The site on this target centres on a histidine in a loop, flanked by an arginine on one side and a greasy, glutamine-studded helix on the other. The target is a PTS EIIA type-2 domain-containing protein from Bacillota, and in this family a conserved histidine carries the phosphoryl group during sugar uptake. The binder is a 92-residue minibinder. Every structure and every change in binding described here is a computational model's prediction, not an observation, and whether any design truly binds is unknown.

Target sequence: MNDTLICDELCELDLDVRSTDEFFEVMSKKAKDLGYVTEQFLSAIKKREQDYPTALPVKPYPVAIPHSDPINIVKQFIAPVRLKNAISWCEMANNDSILSVQIVFLLGFKREEGHVEILQLLLQNFQNEDTMESLLKAATKEEFLEIVKQMEGL

Starting design: MKLSEINVKIKNKNGKERAVILELLLKVIFNAFGADVKENIKAIQEVLDKNPDKATKLAELIKRKLEEIEKAGSKFDKKEFMKKLKEDVKKL

Here is the predicted structure of the unmutated complex.
């Protein structure tokens, strides 16, 4: 049985937010209401992103992969999001660098090593520039999700 | 896709692209465990700029560490793993 962790009900196309804080507020409420995360997820993910930023300077455009400590995850998920407009996001392991991010994968895994497994699979798929261009060009949420679900290993 | 398959895709990249991908993968590993490793990443960048052939050694190190994570599963000793990883990165 190959159950995908790509979560259709947490997928957003052209989400209209102006900052990482607003992104986390919107997505945490949605994930909480749907039973994926605990009440404490919002404060935890904001703090974690502040301490360990998650934007990656991949081609053809940067991508963010925010994730929280496992204690706040009720059901595991990968939430693919395209923002309406790119927003500023600090670069992973380079706090002085700000990247302009429009594609975000919000992750919820119950074990830290599960994050390593998924994050490296995502990074590998981010090397496929045709796939990444298609994510920006998708006209519908269904098209966007289909592209994500066809990524290798996901 | 399994952790062991990463090395195949990296091998099919030119040397400069491969070095960038390996650096990103190392960032991801450190970030997943909540470690502040700016100095380790900066040191790797400098080493790979001066000695592109060391990208192969970094790839081998990363492969071993991913296999270690995969084998350990839920009994993984995060503190010892991170300590050893930081030491191994410094030795490149």
């Amino acid at each position: 049985m190959n159950d995908t962790l790509i979560c259709d009900e947490l997928c957003e196309l052209d989400l209209d937010v102006r900052s990482t804080d607003e992104f986390f507020e919107v997505m945490s409420k949605k994930a909480k209401d749907l039973g994926y995360v605990t009440e404490q997820f919002l404060s935890a993910i904001k703090k974690r992103e502040q301490d360990y930023p998650t934007a990656l300077p991949v081609k053809p455009y940067p991508v963010a992969i925010p994730h929280s400590d496992p204690i706040n995850i009720v059901k595991q998920f990968i939430a693919p999001v395209r923002l309406k407009n790119a927003i500023s996001w600090c670069e992973m392991a380079n706090n002085d660098s700000i990247l302009s991010v429009q594609i975000v994968f919000l992750l919820g895994f119950k074990r830290e090593e599960g994050h390593v497994e998924i994050l490296q699979l995502l990074l590998q798929n981010f090397q496929n520039e045709d796939t990444m261009e298609s994510l920006l060009k998708a006209a519908t949420k269904e098209e966007f999700l289909e592209i994500v679900k066809q990524m290798e290993g996901l | 896709m399994k952790l062991s398959e990463i090395n195949v895709k990296i091998k099919n990249k030119n040397g400069k692209e491969r070095a960038v991908i390996l650096e990103l993968l190392l960032k991801v590993i450190f970030n997943a465990f909540g470690a502040d490793v700016k100095e380790n990443i900066k040191a790797i960048q400098e080493v790979l700029d001066k000695n592109p052939d060391k990208a192969t050694k970094l790839a081998e190190l990363i492969k071993r560490k991913l296999e270690e994570i995969e084998k350990a599963g839920s009994k993984f000793d995060k503190k010892e793993f991170m300590k050893k990883l930081k030491e191994d990165v410094k030795k490149l």

The histidine is target His67, and the arginine is target Arg48. In the starting model, binder Asn31 on helix 1 reached both. Around it, binder Leu24, Leu25 and Val28 lay against target Leu56, Pro57, Leu119 and Leu123, while binder Lys27 paired with target Glu91. Each trial below changed two binder residues of the current lead, which at first was this starting design.

## Trial 1: M1N + L66W

Together these mutations were predicted to weaken binding greatly, so the starting design remained the current lead. Binder Met1, in the N-terminal loop, had lain against target Leu121, Gln124 and Glu152. Binder Leu66, on helix 3, had only grazed target Val116. The model could not place the variant reliably, so its contacts cannot be compared. Polar Asn may suit Leu121 less well than Met, but the pair was not separated.

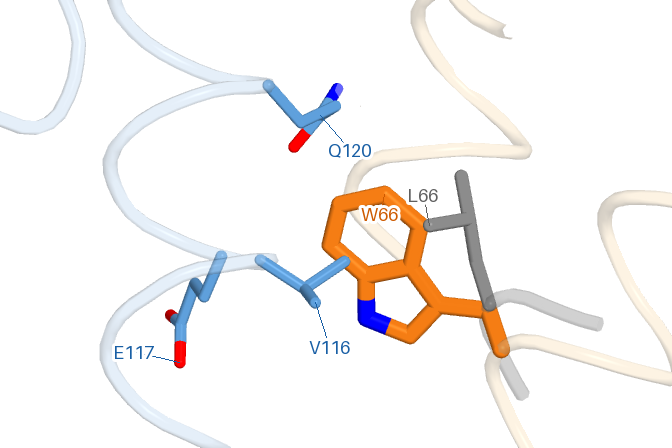
L66W, with the old binder side chain in gray, the new one in orange, and target Val116, Glu117 and Gln120 in blue. Only one of the repeated predictions is pictured each time, with dashes for its possible hydrogen bonds; the text counts only contacts that most of the models share.

## Trial 2: L66R + F76L

Predicted affinity increased, and the double mutant became the current lead. Binder Arg66 now lay along target Glu117 and Gln120 and hydrogen-bonded to Gln120. Residue 76, in a loop, had no steady target contact before or after. The pose shifted too: binder Ile10 and Asn12 gained contacts with Gln120, while Met1 gave up Leu121 and Gln124. A long, positive side chain plausibly suits this polar, acidic patch better than Leu.

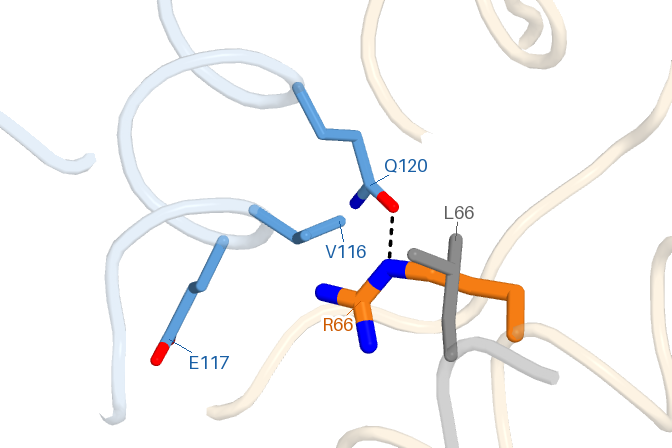
L66R beside target Val116, Glu117 and Gln120.

## Trial 3: V20A + V28I

This pair ranked lower than the current lead, which was kept. Binder Val20, on strand 2, had packed against target Leu123, and Ala20 made no steady contact. On helix 1, Ile28 kept Val28's contacts with target Leu119 and Leu123 and added Gln120. Binder Ile10 and Asn12 lost their contacts with Gln120. The likeliest reason is that Ala is too small to cover Leu123.

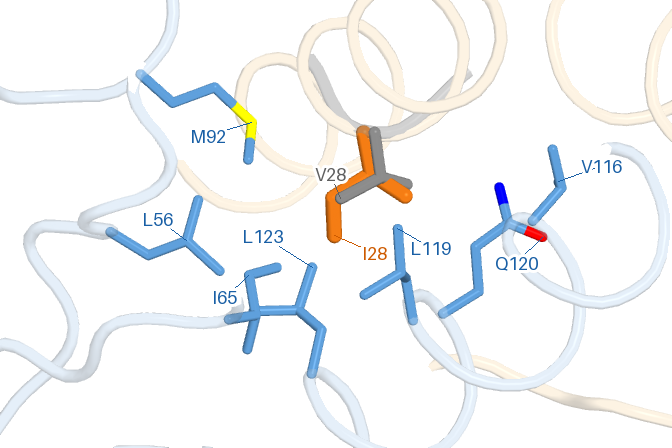
V28I among target Leu56, Ile65, Met92, Val116, Leu119, Gln120 and Leu123.

## Trial 4: V28I + I29L

In silico, this pair performed about the same as the current lead and was not carried forward. Ile28 touched target Met92, Leu119 and Gln120, where Val28 had touched Leu119 and Leu123. Next to it on helix 1, Leu29 settled against target Val116, which Ile29 had only grazed. These were exchanges of one greasy side chain for another of similar size, which may be why little changed.

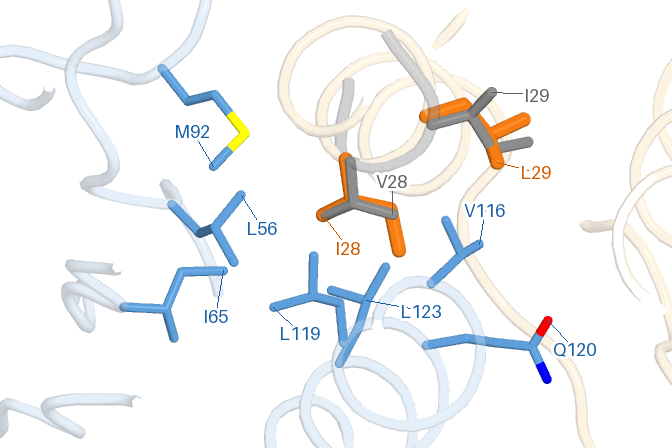
V28I + I29L, with target Met92, Val116, Leu119, Gln120 and Leu123 among the residues drawn.

## Trial 5: I10L + R66K

The modelled interface deteriorated sharply, and the current lead stood. On strand 1, Leu10 lost Ile10's contact with target Gln120. Lys66 still hydrogen-bonded to Gln120 but touched target Val116 instead of Glu117. The pose shifted, and binder Asn12 lost its hydrogen bonds to target Gln120 and Gln124. Since Lys keeps the positive charge, charge alone cannot explain the drop, and the two mutations were not tested apart.

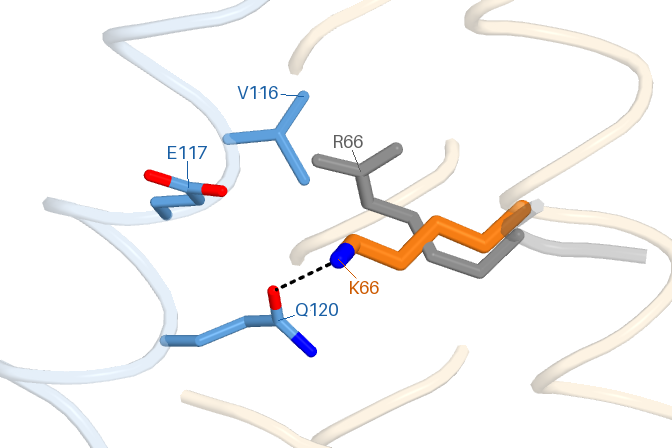
R66K near target Val116, Glu117 and Gln120, with the old binder laid onto the new pose.

## Trial 6: V20T + N31H

Predicted affinity decreased by a large margin, leaving the current lead in place. Binder Asn31 had been busy: its backbone hydrogen-bonded to target Arg48, its side chain to Arg48 and His67, and it packed against Met92. His31 held none of this. Thr20 also lost Val20's contact with target Leu123. The bulkier His ring probably did not fit where the compact amide had sat, though V20T may share the blame.

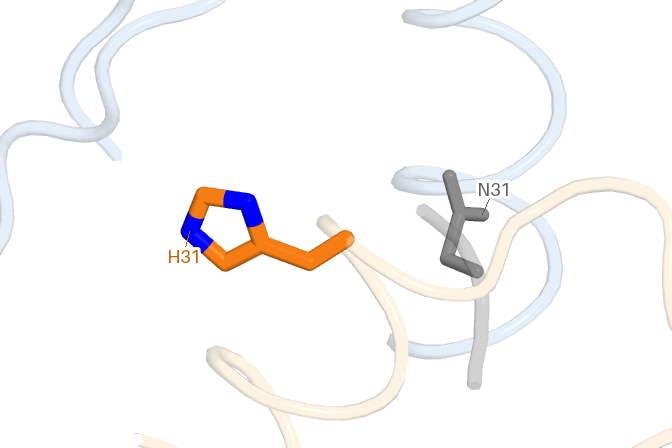
N31H, with the old binder laid onto the new pose and no target residue close enough to be drawn.

## Trial 7: V28L + R66L

The double mutant was predicted to bind far more weakly, so the lead was unchanged. Leu28 actually widened its contacts, adding target Leu56 and Met92 to Leu119 and Leu123. Leu66 kept only its packing against target Gln120, losing the hydrogen bond there and the contact with Glu117. Binder Asn12 again lost its hydrogen bonds. A greasy side chain at 66 cannot satisfy Gln120, which fits the result.

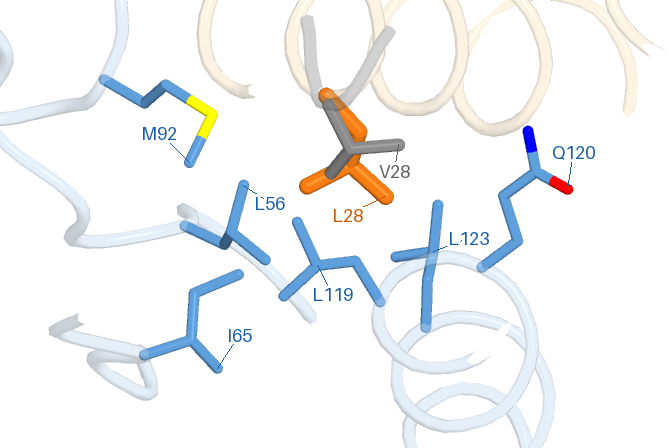
V28L among target Leu56, Ile65, Met92, Leu119, Gln120 and Leu123.

## Trial 8: V37L + I69M

The two mutations left the prediction essentially unchanged, and the lead was retained. On helix 2, Leu37 kept Val37's contact with target Ala93 and reached Tyr52 as well. On helix 3, Met69 touched target Val116 just as Ile69 had. All four side chains are hydrophobic, so the surface offered to the target probably altered little.

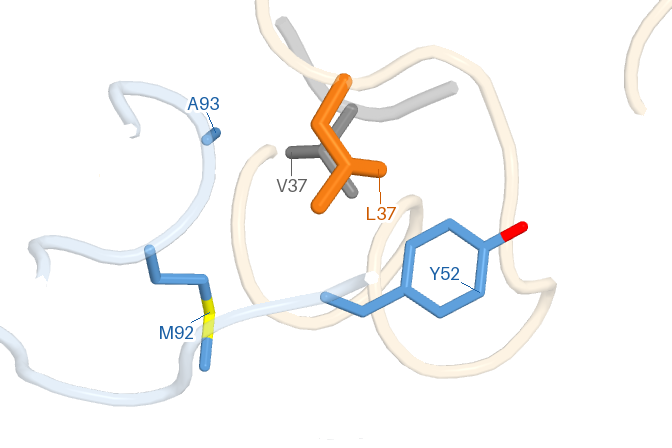
V37L beside target Tyr52, Met92 and Ala93.

## Trial 9: N31W + R66H

This combination underperformed the current lead in silico and was dropped. Trp31 packed widely, against target Ile65, His67, Met92, Leu107 and Leu119, but every hydrogen bond made by Asn31 was gone. His66 still hydrogen-bonded to target Gln120 but lost Glu117. The pose shifted as well. It seems that added greasy contact did not repay the lost polar contacts around Arg48 and His67.

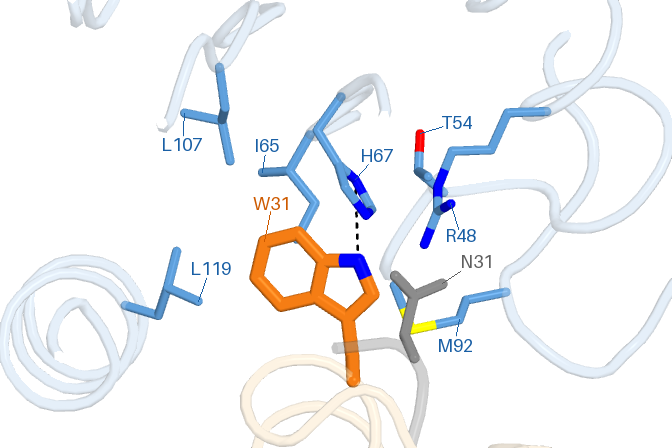
N31W among target Arg48, Thr54, Ile65, His67, Met92, Leu107 and Leu119.

## Trial 10: K13V + V20F

Here the variant ranked far below the current lead, which stayed. Binder Lys13, in a loop, had formed a salt bridge with target Glu117, and Val20 had covered target Leu123. No dependable placement came out of the model, so the new contacts are unknown. Val cannot pair with an acid, and Phe is much larger than Val; either could have contributed.

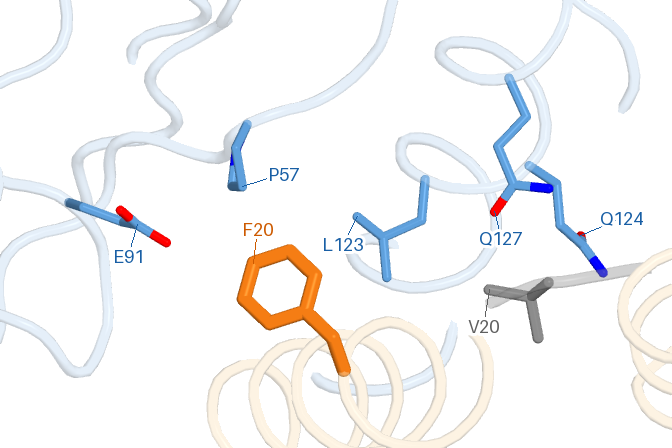
V20F laid onto the earlier design's pose, near target Pro57, Glu91, Leu123, Gln124 and Gln127.

## Trial 11: K38H + R66E

Binding was predicted to weaken greatly, and the pair was set aside. On helix 2, His38 kept Lys38's contact with target Ala93 and added Asn94. Glu66 held on to target Gln120 by packing alone, without the hydrogen bond or the contact with Glu117. Binder Asn12 and Asn14 also lost hydrogen bonds to the target. A negative side chain near Glu117 would be expected to be repelled.

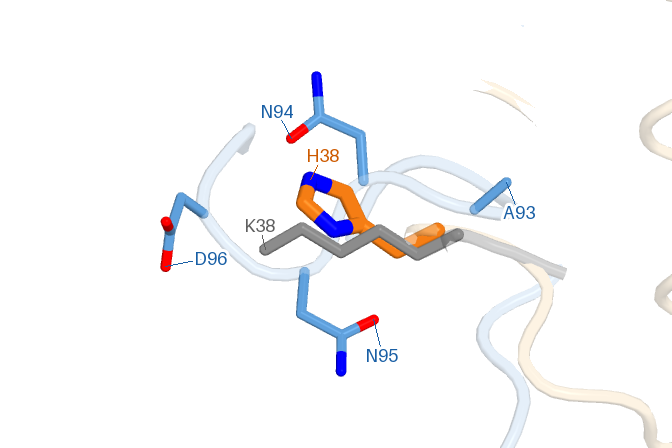
K38H beside target Ala93, Asn94, Asn95 and Asp96.

## Trial 12: I21Y + R66Q

The modelled interface became much poorer, so the lead did not change. On strand 2, Ile21 had packed on target Gln127 and hydrogen-bonded to it through its backbone; Tyr21 only grazed it. Gln66 kept Arg66's hydrogen bond to target Gln120 but not the contact with Glu117. The larger Tyr may have disturbed the strand's edge, but the pair leaves the cause open.

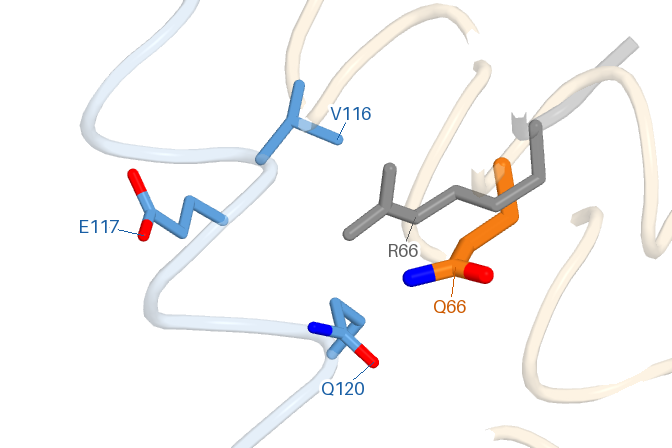
R66Q near target Val116, Glu117 and Gln120.

## Trial 13: L24R + K27Q

This pair outperformed the current lead in silico and replaced it. On helix 1, Leu24 had touched target Leu123. Arg24 kept that contact, packed on Pro57 and hydrogen-bonded to the Pro57 backbone through its side chain. Gln27 gave up Lys27's salt bridge with target Glu91 and its contact with Met92, keeping only Ala93. Arg's length and polarity plausibly account for the new reach to Pro57, although the gain belongs to the pair.

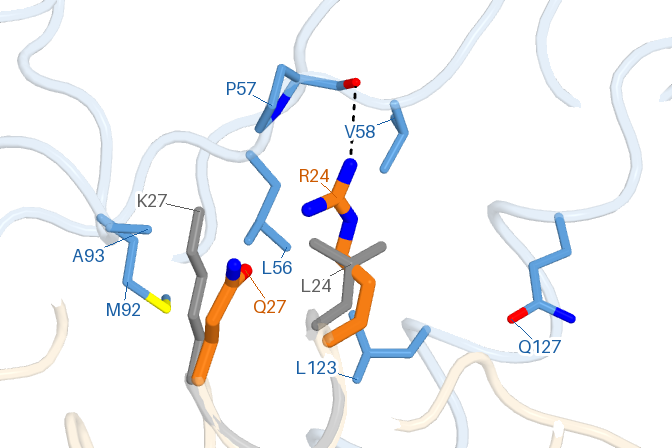
L24R + K27Q, with target Pro57, Met92, Ala93 and Leu123 among the residues drawn.

## Trial 14: V28T + F33M

Predicted affinity fell heavily, and the lead from trial 13 was kept. Thr28 touched the same target residues as Val28: Met92, Leu119 and Leu123. Phe33, at the end of helix 1, had grazed target Val116, and Met33 made no steady contact. These contacts do not explain so large a drop. Thr's polar hydroxyl in a greasy pocket is one possible cause.

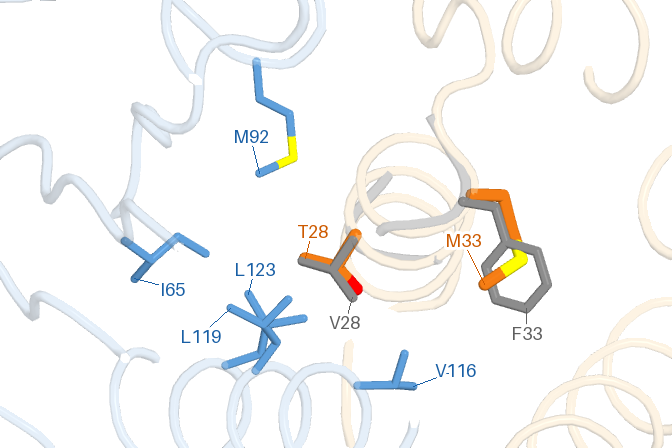
V28T + F33M among target Ile65, Met92, Val116, Leu119 and Leu123.

## Trial 15: I10V + K13L

The variant ranked much lower, so it was not adopted. In the lead, Ile10 packed against target Gln120, and Lys13 both packed on target Glu117 and formed a salt bridge with it. The model gave no placement firm enough to show what replaced them. Leu cannot carry the charge that Lys13 offered Glu117, which is a plausible part of the loss.

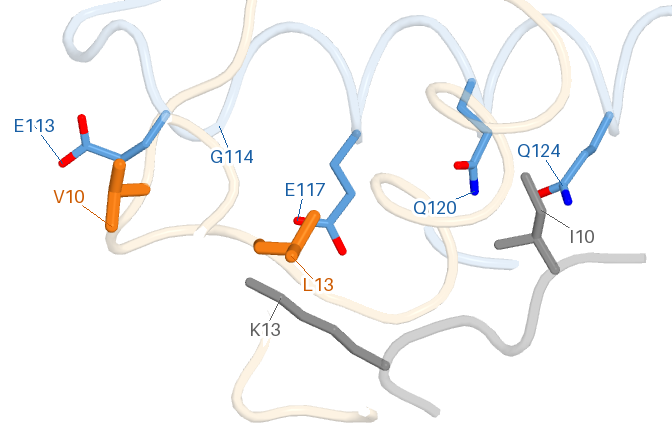
I10V + K13L laid onto the earlier design's pose, near target Glu113, Gly114, Glu117, Gln120 and Gln124.

## Trial 16: I29W + A32Y

Binding was predicted to strengthen, and this double mutant became the current lead. On helix 1, Ala32 had offered only a backbone hydrogen bond to target Arg48. Tyr32 kept it, packed against target Phe109, His115, Val116 and Leu119, and hydrogen-bonded to His115. Trp29 settled on target Val116, which Ile29 had grazed. Large aromatic side chains probably filled space that smaller ones had left open.

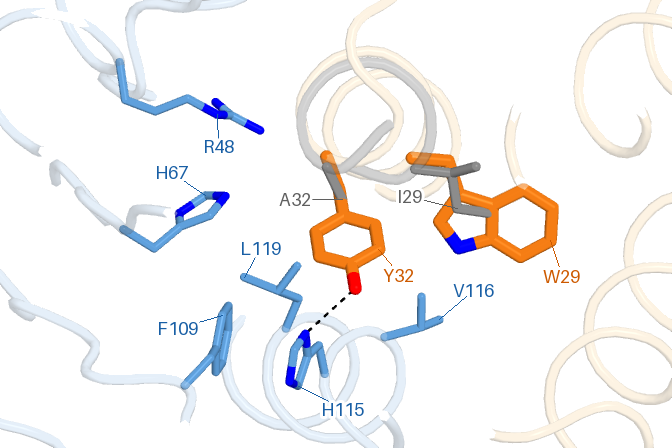
I29W + A32Y among target Arg48, His67, Phe109, His115, Val116 and Leu119.

## Trial 17: Y32R + G73Y

The pair was predicted to bind less well than the current lead, which remained. Arg32 kept the hydrogen bonds to target Arg48 and His115 and gained a salt bridge with Asp69, but lost Phe109 and Val116. In a loop, Tyr73 gained target Glu112, His115 and Val116. Binder Trp29 and Arg66 let go of Val116. Arg32's positive charge close to target Arg48 was probably unfavorable.

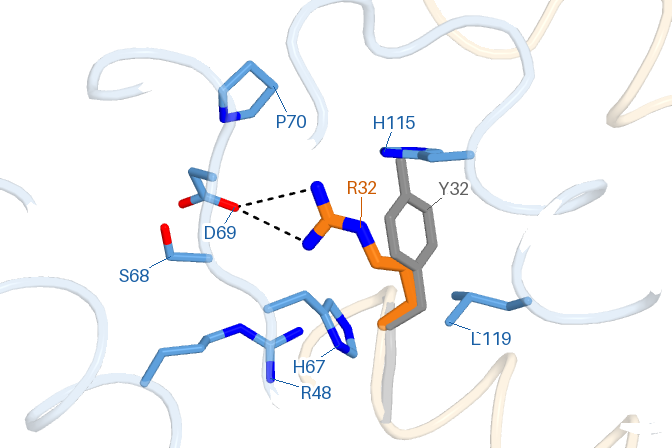
Y32R among target Arg48, His67, Ser68, Asp69, Pro70, His115 and Leu119.

## Trial 18: Q27L + N31V

Predicted affinity dropped steeply, and the lead was left as it was. Gln27 had packed on target Ala93. Asn31 had hydrogen-bonded to Arg48 and, through its side chain, to the backbone of target Tyr52 and Pro53. The variant had no reliable modelled placement. Val's side chain cannot form hydrogen bonds, which probably matters at position 31, though Q27L was not tested alone.

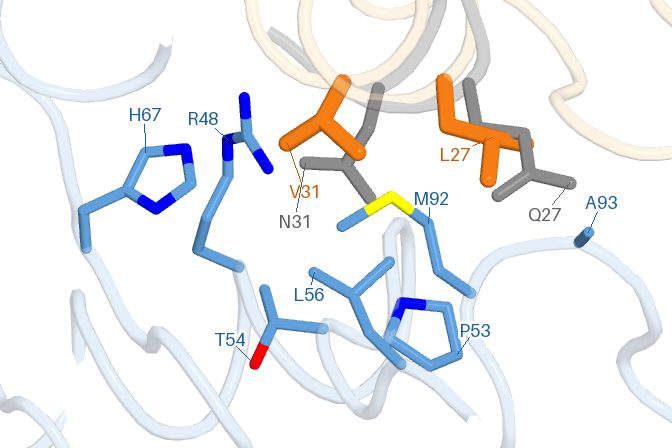
Q27L + N31V laid onto the earlier design's pose, with target Arg48, Pro53, His67, Met92 and Ala93 among the residues drawn.

## The final design

The best design overall was the lead from trial 16. It carries L24R, K27Q, I29W, A32Y, L66R and F76L, and is predicted to bind far more strongly than the starting design.

Final design: MKLSEINVKIKNKNGKERAVILERLLQVWFNYFGADVKENIKAIQEVLDKNPDKATKLAELIKRKREEIEKAGSKLDKKEFMKKLKEDVKKL

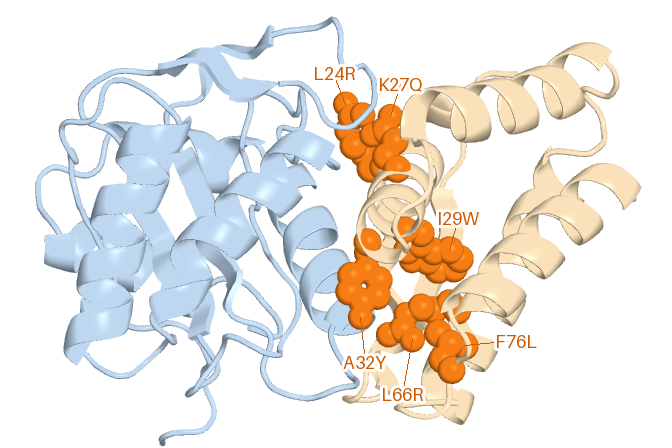
The whole final complex, with the target in pale blue, the binder in pale orange, and the side chains that differ from the start as orange spheres.

## What this target wants from a binder

The predictions favor a helix 1 that is polar at one point and greasy or aromatic around it. Position 31 wants Asn, which serves target Arg48 and the nearby loop backbone; His, Trp and Val all came in pairs that ranked lower. Position 28 wants a plain hydrophobic side chain: Val or Ile will do, while Leu and Thr appeared only in losing pairs. Position 32 favors Tyr against target Phe109, His115, Val116 and Leu119, and a positive charge there, near Arg48, is best avoided. Trp29 and Arg24 look useful, but each arrived with a partner.

Beyond helix 1, position 66 favors Arg facing target Glu117 and Gln120. Lys, His, Gln, Glu and Leu all fell short there, always alongside another mutation. Position 20 seems to need Val's size and greasiness against target Leu123, since Ala, Thr and Phe all sat in weaker pairs. Lys13 is worth keeping opposite Glu117, and Ile10 against Gln120, with the same caution about pairs. Positions 37 and 69 appear to tolerate similar hydrophobic swaps.